# Side-chain swaps in a nanobody against a bacterial ammonia monooxygenase

The target is a bacterial ammonia monooxygenase, possibly a single domain of it: MSKVREIKSSLNETKLLFECPGCGYAHVVDSRWNFNDDFDKPTFSPSVLVNKDDSTRRCHSFVTDGKIRFLDDCYHELAGKTVDLPDLDLDEWE

The starting nanobody, numbered sequentially along its chain, is: QVQLVETGGGLVQAGGSLRLSCAASGRTISSAPIAWFRQAPGTEREFVALINRIDRTNYADSVKGRFVISRDNDKNMAYLQMNSLKSEDTAIYYCGAVRYLPADLYSDAEGYKYWGQGTQVTVSS

Backbone model:
């Protein structure tokens, strides 16, 4: 089951989406990240940092081999932990 | 098809309460982000409240402490309990849904793909 899917921005730029188990939101990366082209065991570099300037909503992680490792500065209860990325439901709402 | 239907709107005196319901059909809204937005005449849709995939909630500052969003996955329903209503809460209220919601779009109507037709809430003083 894929853990990452391609999406298109309003500017037709290809981006990659994964679900964050800590936030309950999707996170989106673009061409600024290196991607190992493995949709089942994704690796991105560098880290993924969402809401950098808002410590009440900051989420900071490394995605490696289909796992997500949260750094200690995350706002949510998975800070400092490593868990599997959720599989995506590729059967989108039709 | 995915359909959302809002109910529970009406006329209420300031200081009163209403409970809005969002019924989904065609597909379950379990483990999906559901939000309420509202629109007064001459304005854009305004974010009100969100319950995300893991039941984490977010509220607009203008409604914090007064409104409570919740869901009942068994009934395929989401709810907005509105307390201490004010005249500025008068609007058409819409529920919106999407399968995967990017974190930076949670309060933006653009982040949601499916919408109901709305239910009118009118708060008299």

All structures and binding outcomes here are computed predictions, and none comes from an assay.

Mutant 1. T28S and R53K go into the starting design. In CDR1, T28 only grazes target W93, while R53 in CDR2 forms a salt bridge with target E19 and hydrogen-bonds to the C20 backbone. Predicted binding is essentially unchanged, so the start remains the running best. S28 still grazes W93. K53 keeps the salt bridge and trades the C20 bond for contact with target G24. Binder R99 now also pairs with E19, which may offset any loss.

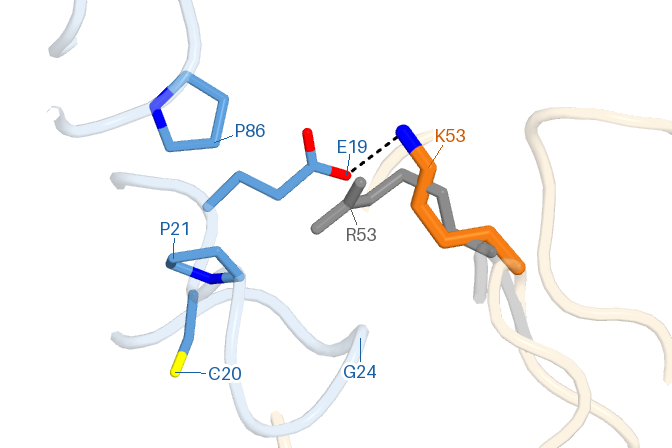
R53K near target E19, C20 and G24, with the old side chain gray, the new one orange and target residues blue. Here and below, any dashes link polar atoms that lie close in one sampled model; the description keeps to bonds found in a majority of the models.

Mutant 2. Y100T replaces a CDR3 tyrosine that rests against target L17, E19 and L88 and hydrogen-bonds to the D89 backbone. The swap is predicted to impair binding and is dropped. T100 touches L17 and hydrogen-bonds to E19, but reaches neither L88 nor D89. Threonine is probably too short to span this partly hydrophobic surface.

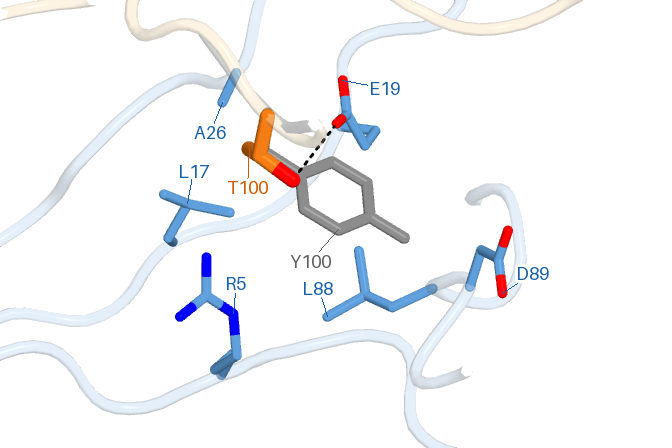
Y100T with target L17, E19, L88 and D89.

Mutant 3. R99M and L101I both fall in CDR3. R99 pairs with target D89 and lies against W93; L101 contacts target Y25 and makes a backbone hydrogen bond with A26. Together they are predicted to impair binding severely, and neither is kept. No reliable complex emerges. The lost charge or isoleucine's branching next to the backbone could matter, but their effects cannot be separated.

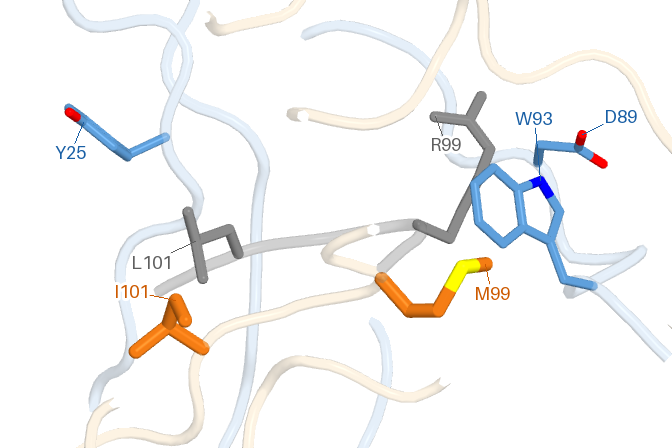
L101I and R99M laid onto the earlier design's pose, with target Y25, D89 and W93.

Mutant 4. I54L alters a CDR2 residue that sits against target C23 and G24. This swap is predicted to improve binding and becomes the running best. L54 keeps that contact and extends it to target G22. Leucine branches farther from the backbone than isoleucine, which may let it settle more closely on this glycine-rich turn.

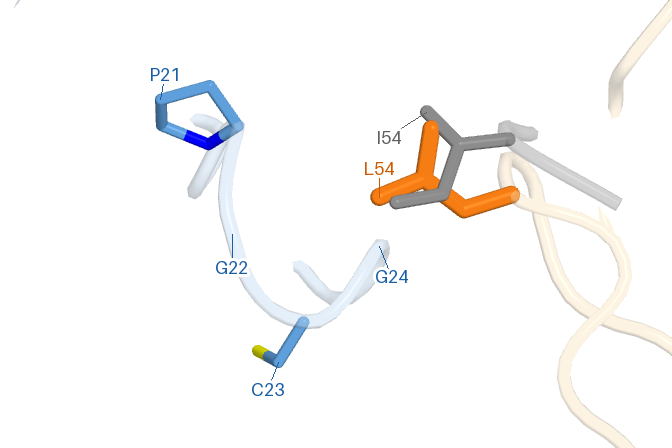
I54L beside target P21, G22, C23 and G24.

Mutant 5. R99L and P102D change CDR3, where R99 meets target D89 and W93 and P102 rests on target V28. The pair is predicted to impair binding sharply and is discarded. The binder has no dependable placement, so contacts offer no explanation. Removing a positive charge while adding a negative one may be unfavorable against this acidic target.

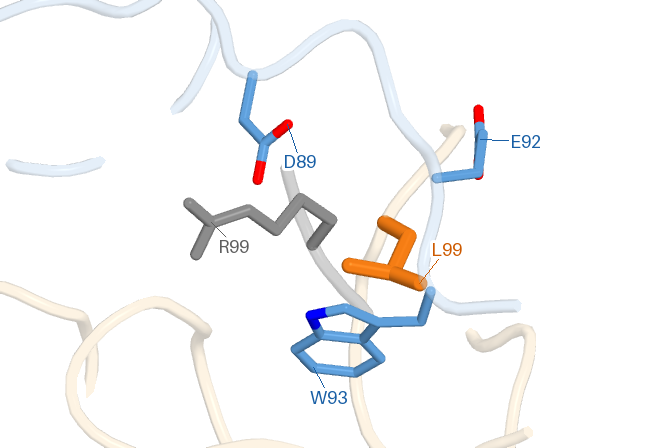
R99L laid onto the earlier design's pose, near target D89, E92 and W93.

Mutant 6. N58F in CDR2 comes with A97R and Y106R in CDR3. N58 hydrogen-bonds to target Y25, Y106 lies against the same ring, and A97 touches target W93. Predicted binding is much impaired, and the running best stands. The binder shifts: F58 meets target Y25, R57 and Y75, R97 pairs with target E92, and R106 finds no lasting partner. Binder I29 loses W93 and binder N52 loses Y25. The new contacts seem a poor exchange for the old fit around these rings, though no single swap can be blamed.

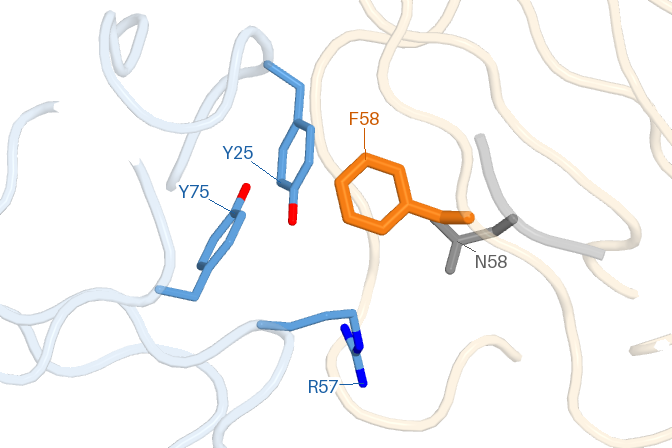
N58F among target Y25, R57 and Y75.

Mutant 7. R99L is now paired with A103E, also in CDR3. R99 contacts target D89 and W93, while A103 touches target Y25 and bonds backbone to backbone with A26. The combination is predicted to improve binding, and both swaps join the running best. L99 touches D89 without a salt bridge. E103 stays on Y25, hydrogen-bonds to target N51 and forms a salt bridge with target R57, although the A26 bond and binder Y106's contact with Y25 lapse. Reaching that polar patch plausibly helps, but A103E is not tested alone.

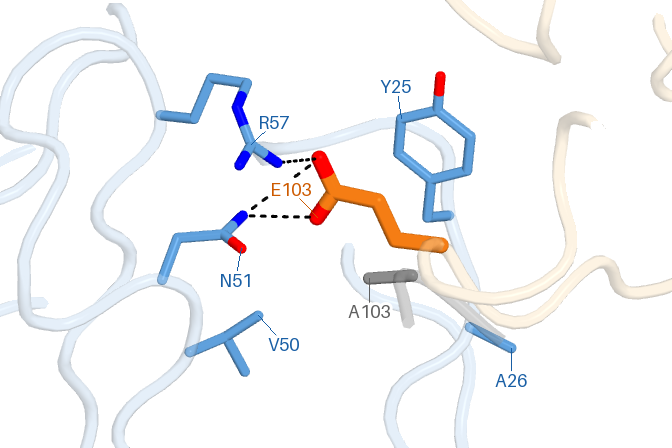
A103E with target Y25, A26, N51 and R57.

Mutant 8. R27G removes a CDR1 side chain that now lies against target E92. The swap is predicted to impair binding greatly and is set aside. No trustworthy binding arrangement is found. Arginine may supply useful positive charge beside the target's acidic tail, and glycine may also loosen the loop.

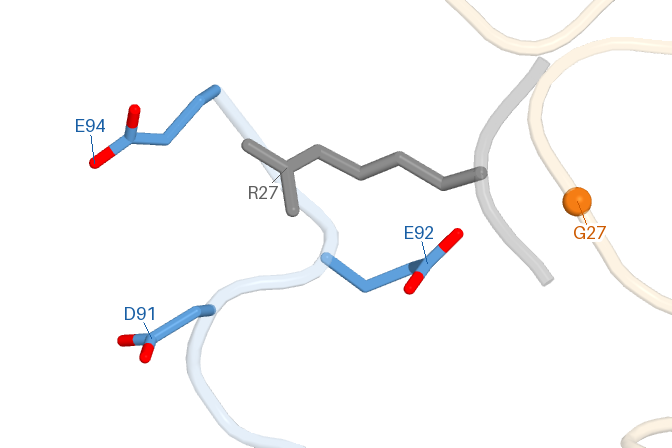
R27G laid onto the earlier design's pose, beside target D91, E92 and E94.

Mutant 9. R53K is tried by itself, with R53 touching target G24 and forming its salt bridge to E19. This time the swap is predicted to impair binding heavily, and arginine stays. The complex is too uncertain to assign contacts. One possible difference from mutant 1 is that binder R99, which helped engage E19 there, is now leucine. Other positions differ too, so this is only an inference.

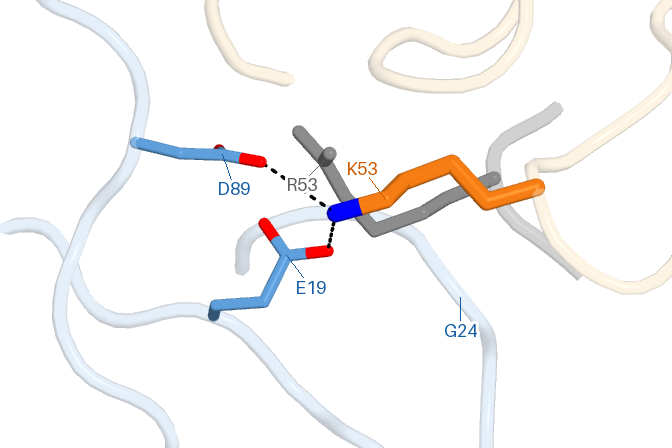
R53K near target E19, G24 and D89.

Mutant 10. L54F puts an aromatic ring where leucine covers target G22, C23 and G24. A large impairment of binding is predicted, so L54 is retained. The model cannot place the binder with confidence. Isoleucine and leucine both fit here, suggesting that phenylalanine is too bulky or rigid for this turn.

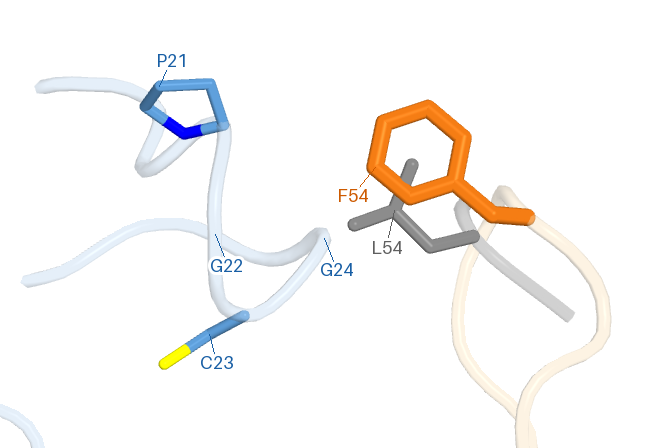
L54F beside target G22, C23 and G24.

Mutant 11. R56Y in CDR2 is combined with L101R in CDR3. R56 hydrogen-bonds to the backbone of target G22 and C23, bonds to and lies against Y75, and pairs with E77. L101 contacts target Y25 and the A26 backbone. The mutant is predicted to impair binding markedly and is not carried forward. No credible complex results. Tyrosine cannot reproduce arginine's charged network, and R101 puts a charge at a hydrophobic contact; either or both could be responsible.

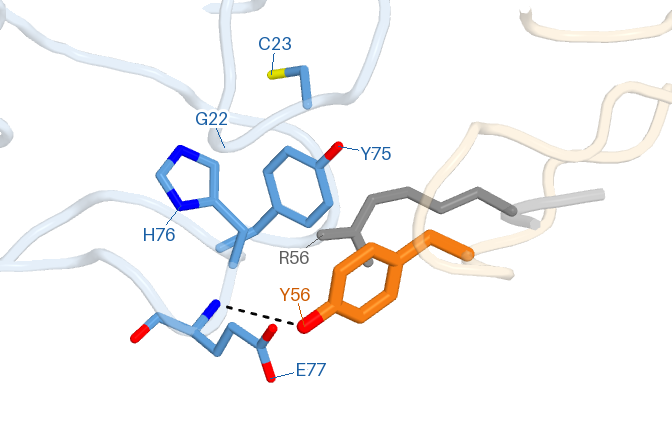
R56Y with target G22, C23, Y75 and E77.

Mutant 12. Y114N replaces the tyrosine at the end of CDR3 that rests against target W93. It is predicted to impair binding severely, leaving the running best as it is. The binder's position becomes uncertain. A small polar amide probably offers the tryptophan too little surface.

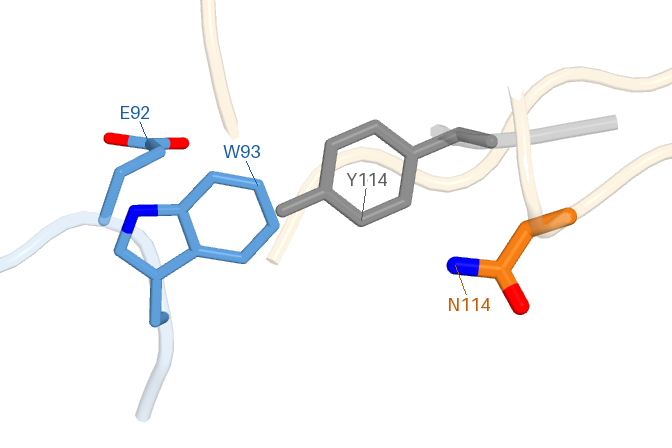
Y114N laid onto the earlier design's pose, next to target E92 and W93.

Mutant 13. R53Y and Y114V alter separate patches: R53 engages target E19 and G24, and Y114 lies on target W93. Predicted binding is strongly impaired, and both swaps are dropped. Y53 still touches E19 and G24 and bonds to the target C20 backbone, but the salt bridge is gone. V114 still reaches W93. Binder L54 slips off target G22 and C23, and binder R56 no longer lies against Y75. The lost charge, a disturbed CDR2 and the smaller residue at 114 may all contribute.

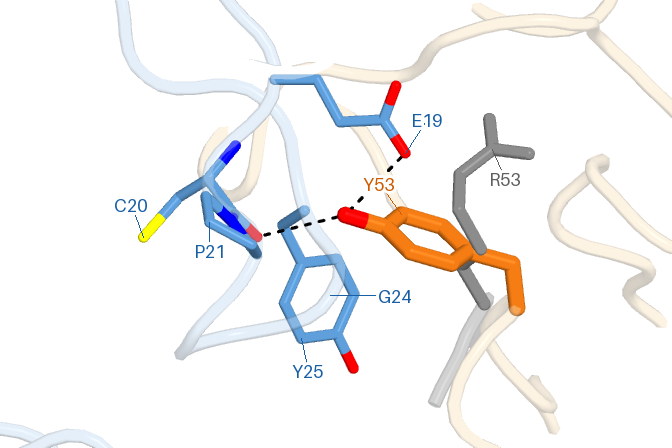
R53Y with target E19, C20 and G24.

Mutant 14. L99K restores a positive charge where leucine touches target D89. The swap is predicted to leave binding about the same, so L99 stays. K99 forms a salt bridge with D89, bonds to its backbone and touches target W93, while binder E103 gains a backbone bond with target A26. The extra contacts bring no clear benefit, perhaps because pairing charges here barely repays the cost of shedding water.

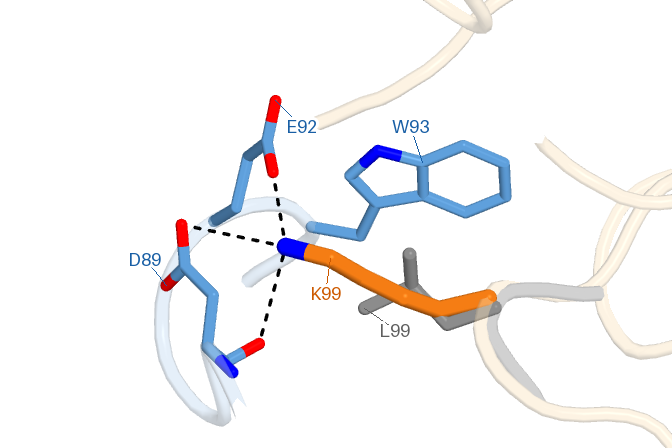
L99K near target D89, E92 and W93.

Mutant 15. N52G removes a CDR2 amide that hydrogen-bonds to the backbone of target C23 and G24 and rests against G24 and Y25. This is predicted to impair binding, and N52 is kept. G52 has no persistent target contact. Binder L54 also loses target G22 and C23, and binder R56 loses its hydrogen bond to Y75. Asparagine appears to position its CDR2 neighbors as well as making its own bonds.

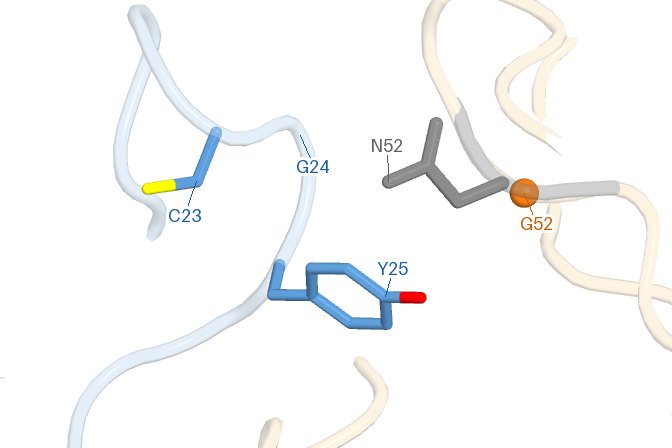
N52G beside target C23, G24 and Y25.

Mutant 16. Y100E puts an acid in place of the ring that spans target L17, E19 and L88 and bonds to the D89 backbone. The swap is predicted to impair binding greatly and is discarded. E100 loses all these partners and pairs with target R5 instead. As with threonine, the ring's broad contact is missing, and repulsion from E19 and D89 may explain the larger penalty.

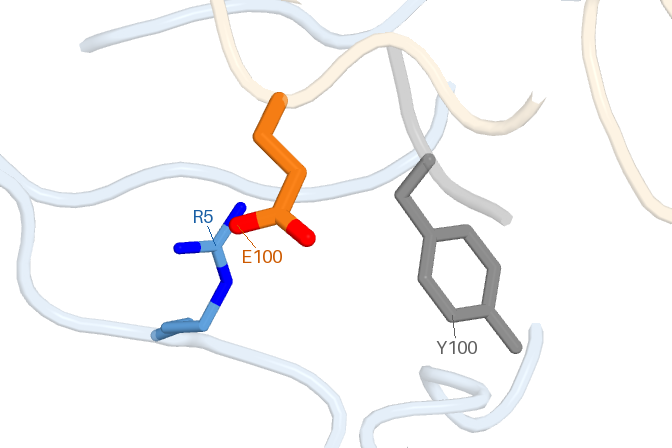
Y100E near target R5, with the old binder laid onto the new pose.

Mutant 17. G26H, L50V and P102D change CDR1, CDR2 and CDR3, respectively. G26 has no regular target contact, L50 touches target Y25, and P102 rests on target V28. The trio is predicted to improve binding and becomes the running best. H26 remains without a partner, V50 only brushes Y25, and D102 stays on V28. Binder R53 and E103 gain backbone bonds with target G24 and A26, respectively, while binder R27 and L54 lose some contact. The loops may sit better along the target strand, but no swap can be credited individually. P102D, like R99L, is evidently tolerated in a setting other than mutant 5.

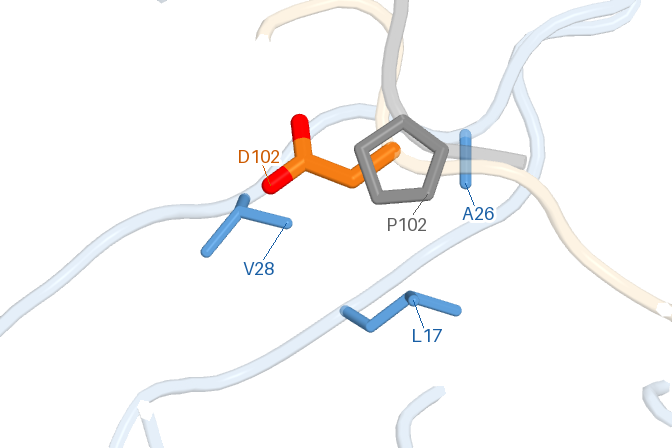
P102D with target L17, A26 and V28.

Mutant 18. L101I and Y114R are both in CDR3. L101 contacts target Y25 and the A26 backbone; Y114 lies against target W93 and hydrogen-bonds to its backbone. The pair is predicted to impair binding and is not kept. Both new residues preserve those contacts, but binder R53 loses its backbone bond with target G24, and binder L99 loses contact with target E92. A subtle shift in fit is possible, though the contacts do not show which swap causes it.

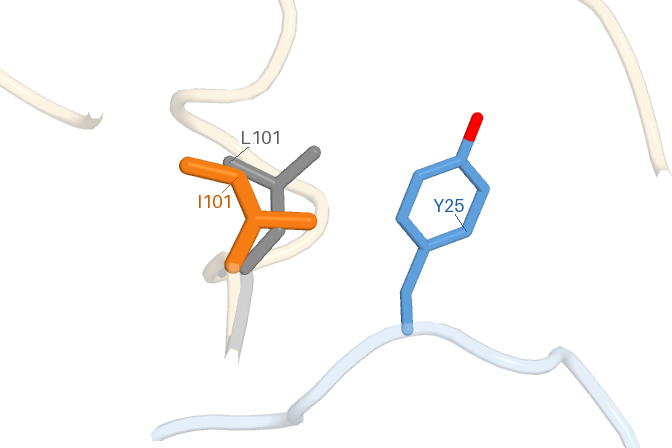
L101I against target Y25.

The best design overall is mutant 17, which carries G26H, L50V, I54L, R99L, P102D and A103E. It has a confidently modelled interface and is predicted to bind far better than the start.

Its sequence is: QVQLVETGGGLVQAGGSLRLSCAASHRTISSAPIAWFRQAPGTEREFVAVINRLDRTNYADSVKGRFVISRDNDKNMAYLQMNSLKSEDTAIYYCGAVLYLDEDLYSDAEGYKYWGQGTQVTVSS

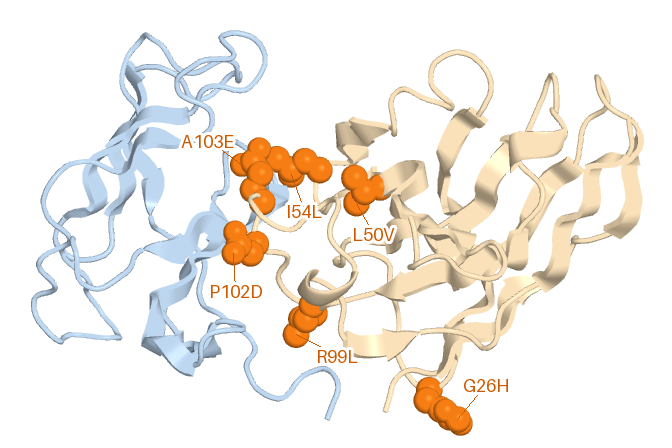
The final complex, with the target pale blue, the binder pale orange and side chains that differ from the start as orange spheres.

The predictions favor a binder that holds both the target's E19 to V28 stretch and its acidic tail. CDR2 does best with a hydrogen-bonding asparagine at 52, arginine at 53 for target E19, and a medium aliphatic residue, preferably leucine, at 54. The best design also retains R56 for target Y75 and E77, and N58 for target Y25.

In CDR3, the predictions favor tyrosine at 100 across target L17 and L88, leucine at 101 against Y25, and glutamate at 103 reaching N51 and R57, with backbone bonds from 101 and 103 to target A26. Position 99 accepts leucine or lysine in the E103 background. Target W93 is surrounded by binder V2, I29, A32, A97 and Y114, with binder R27 engaging the neighboring tail.

The predictions argue against glycine at 27 or 52, phenylalanine at 54, a small or acidic residue at 100, and shrinking Y114. Even the conservative R53K can be costly, so a swap needs checking again whenever the rest of the binder changes.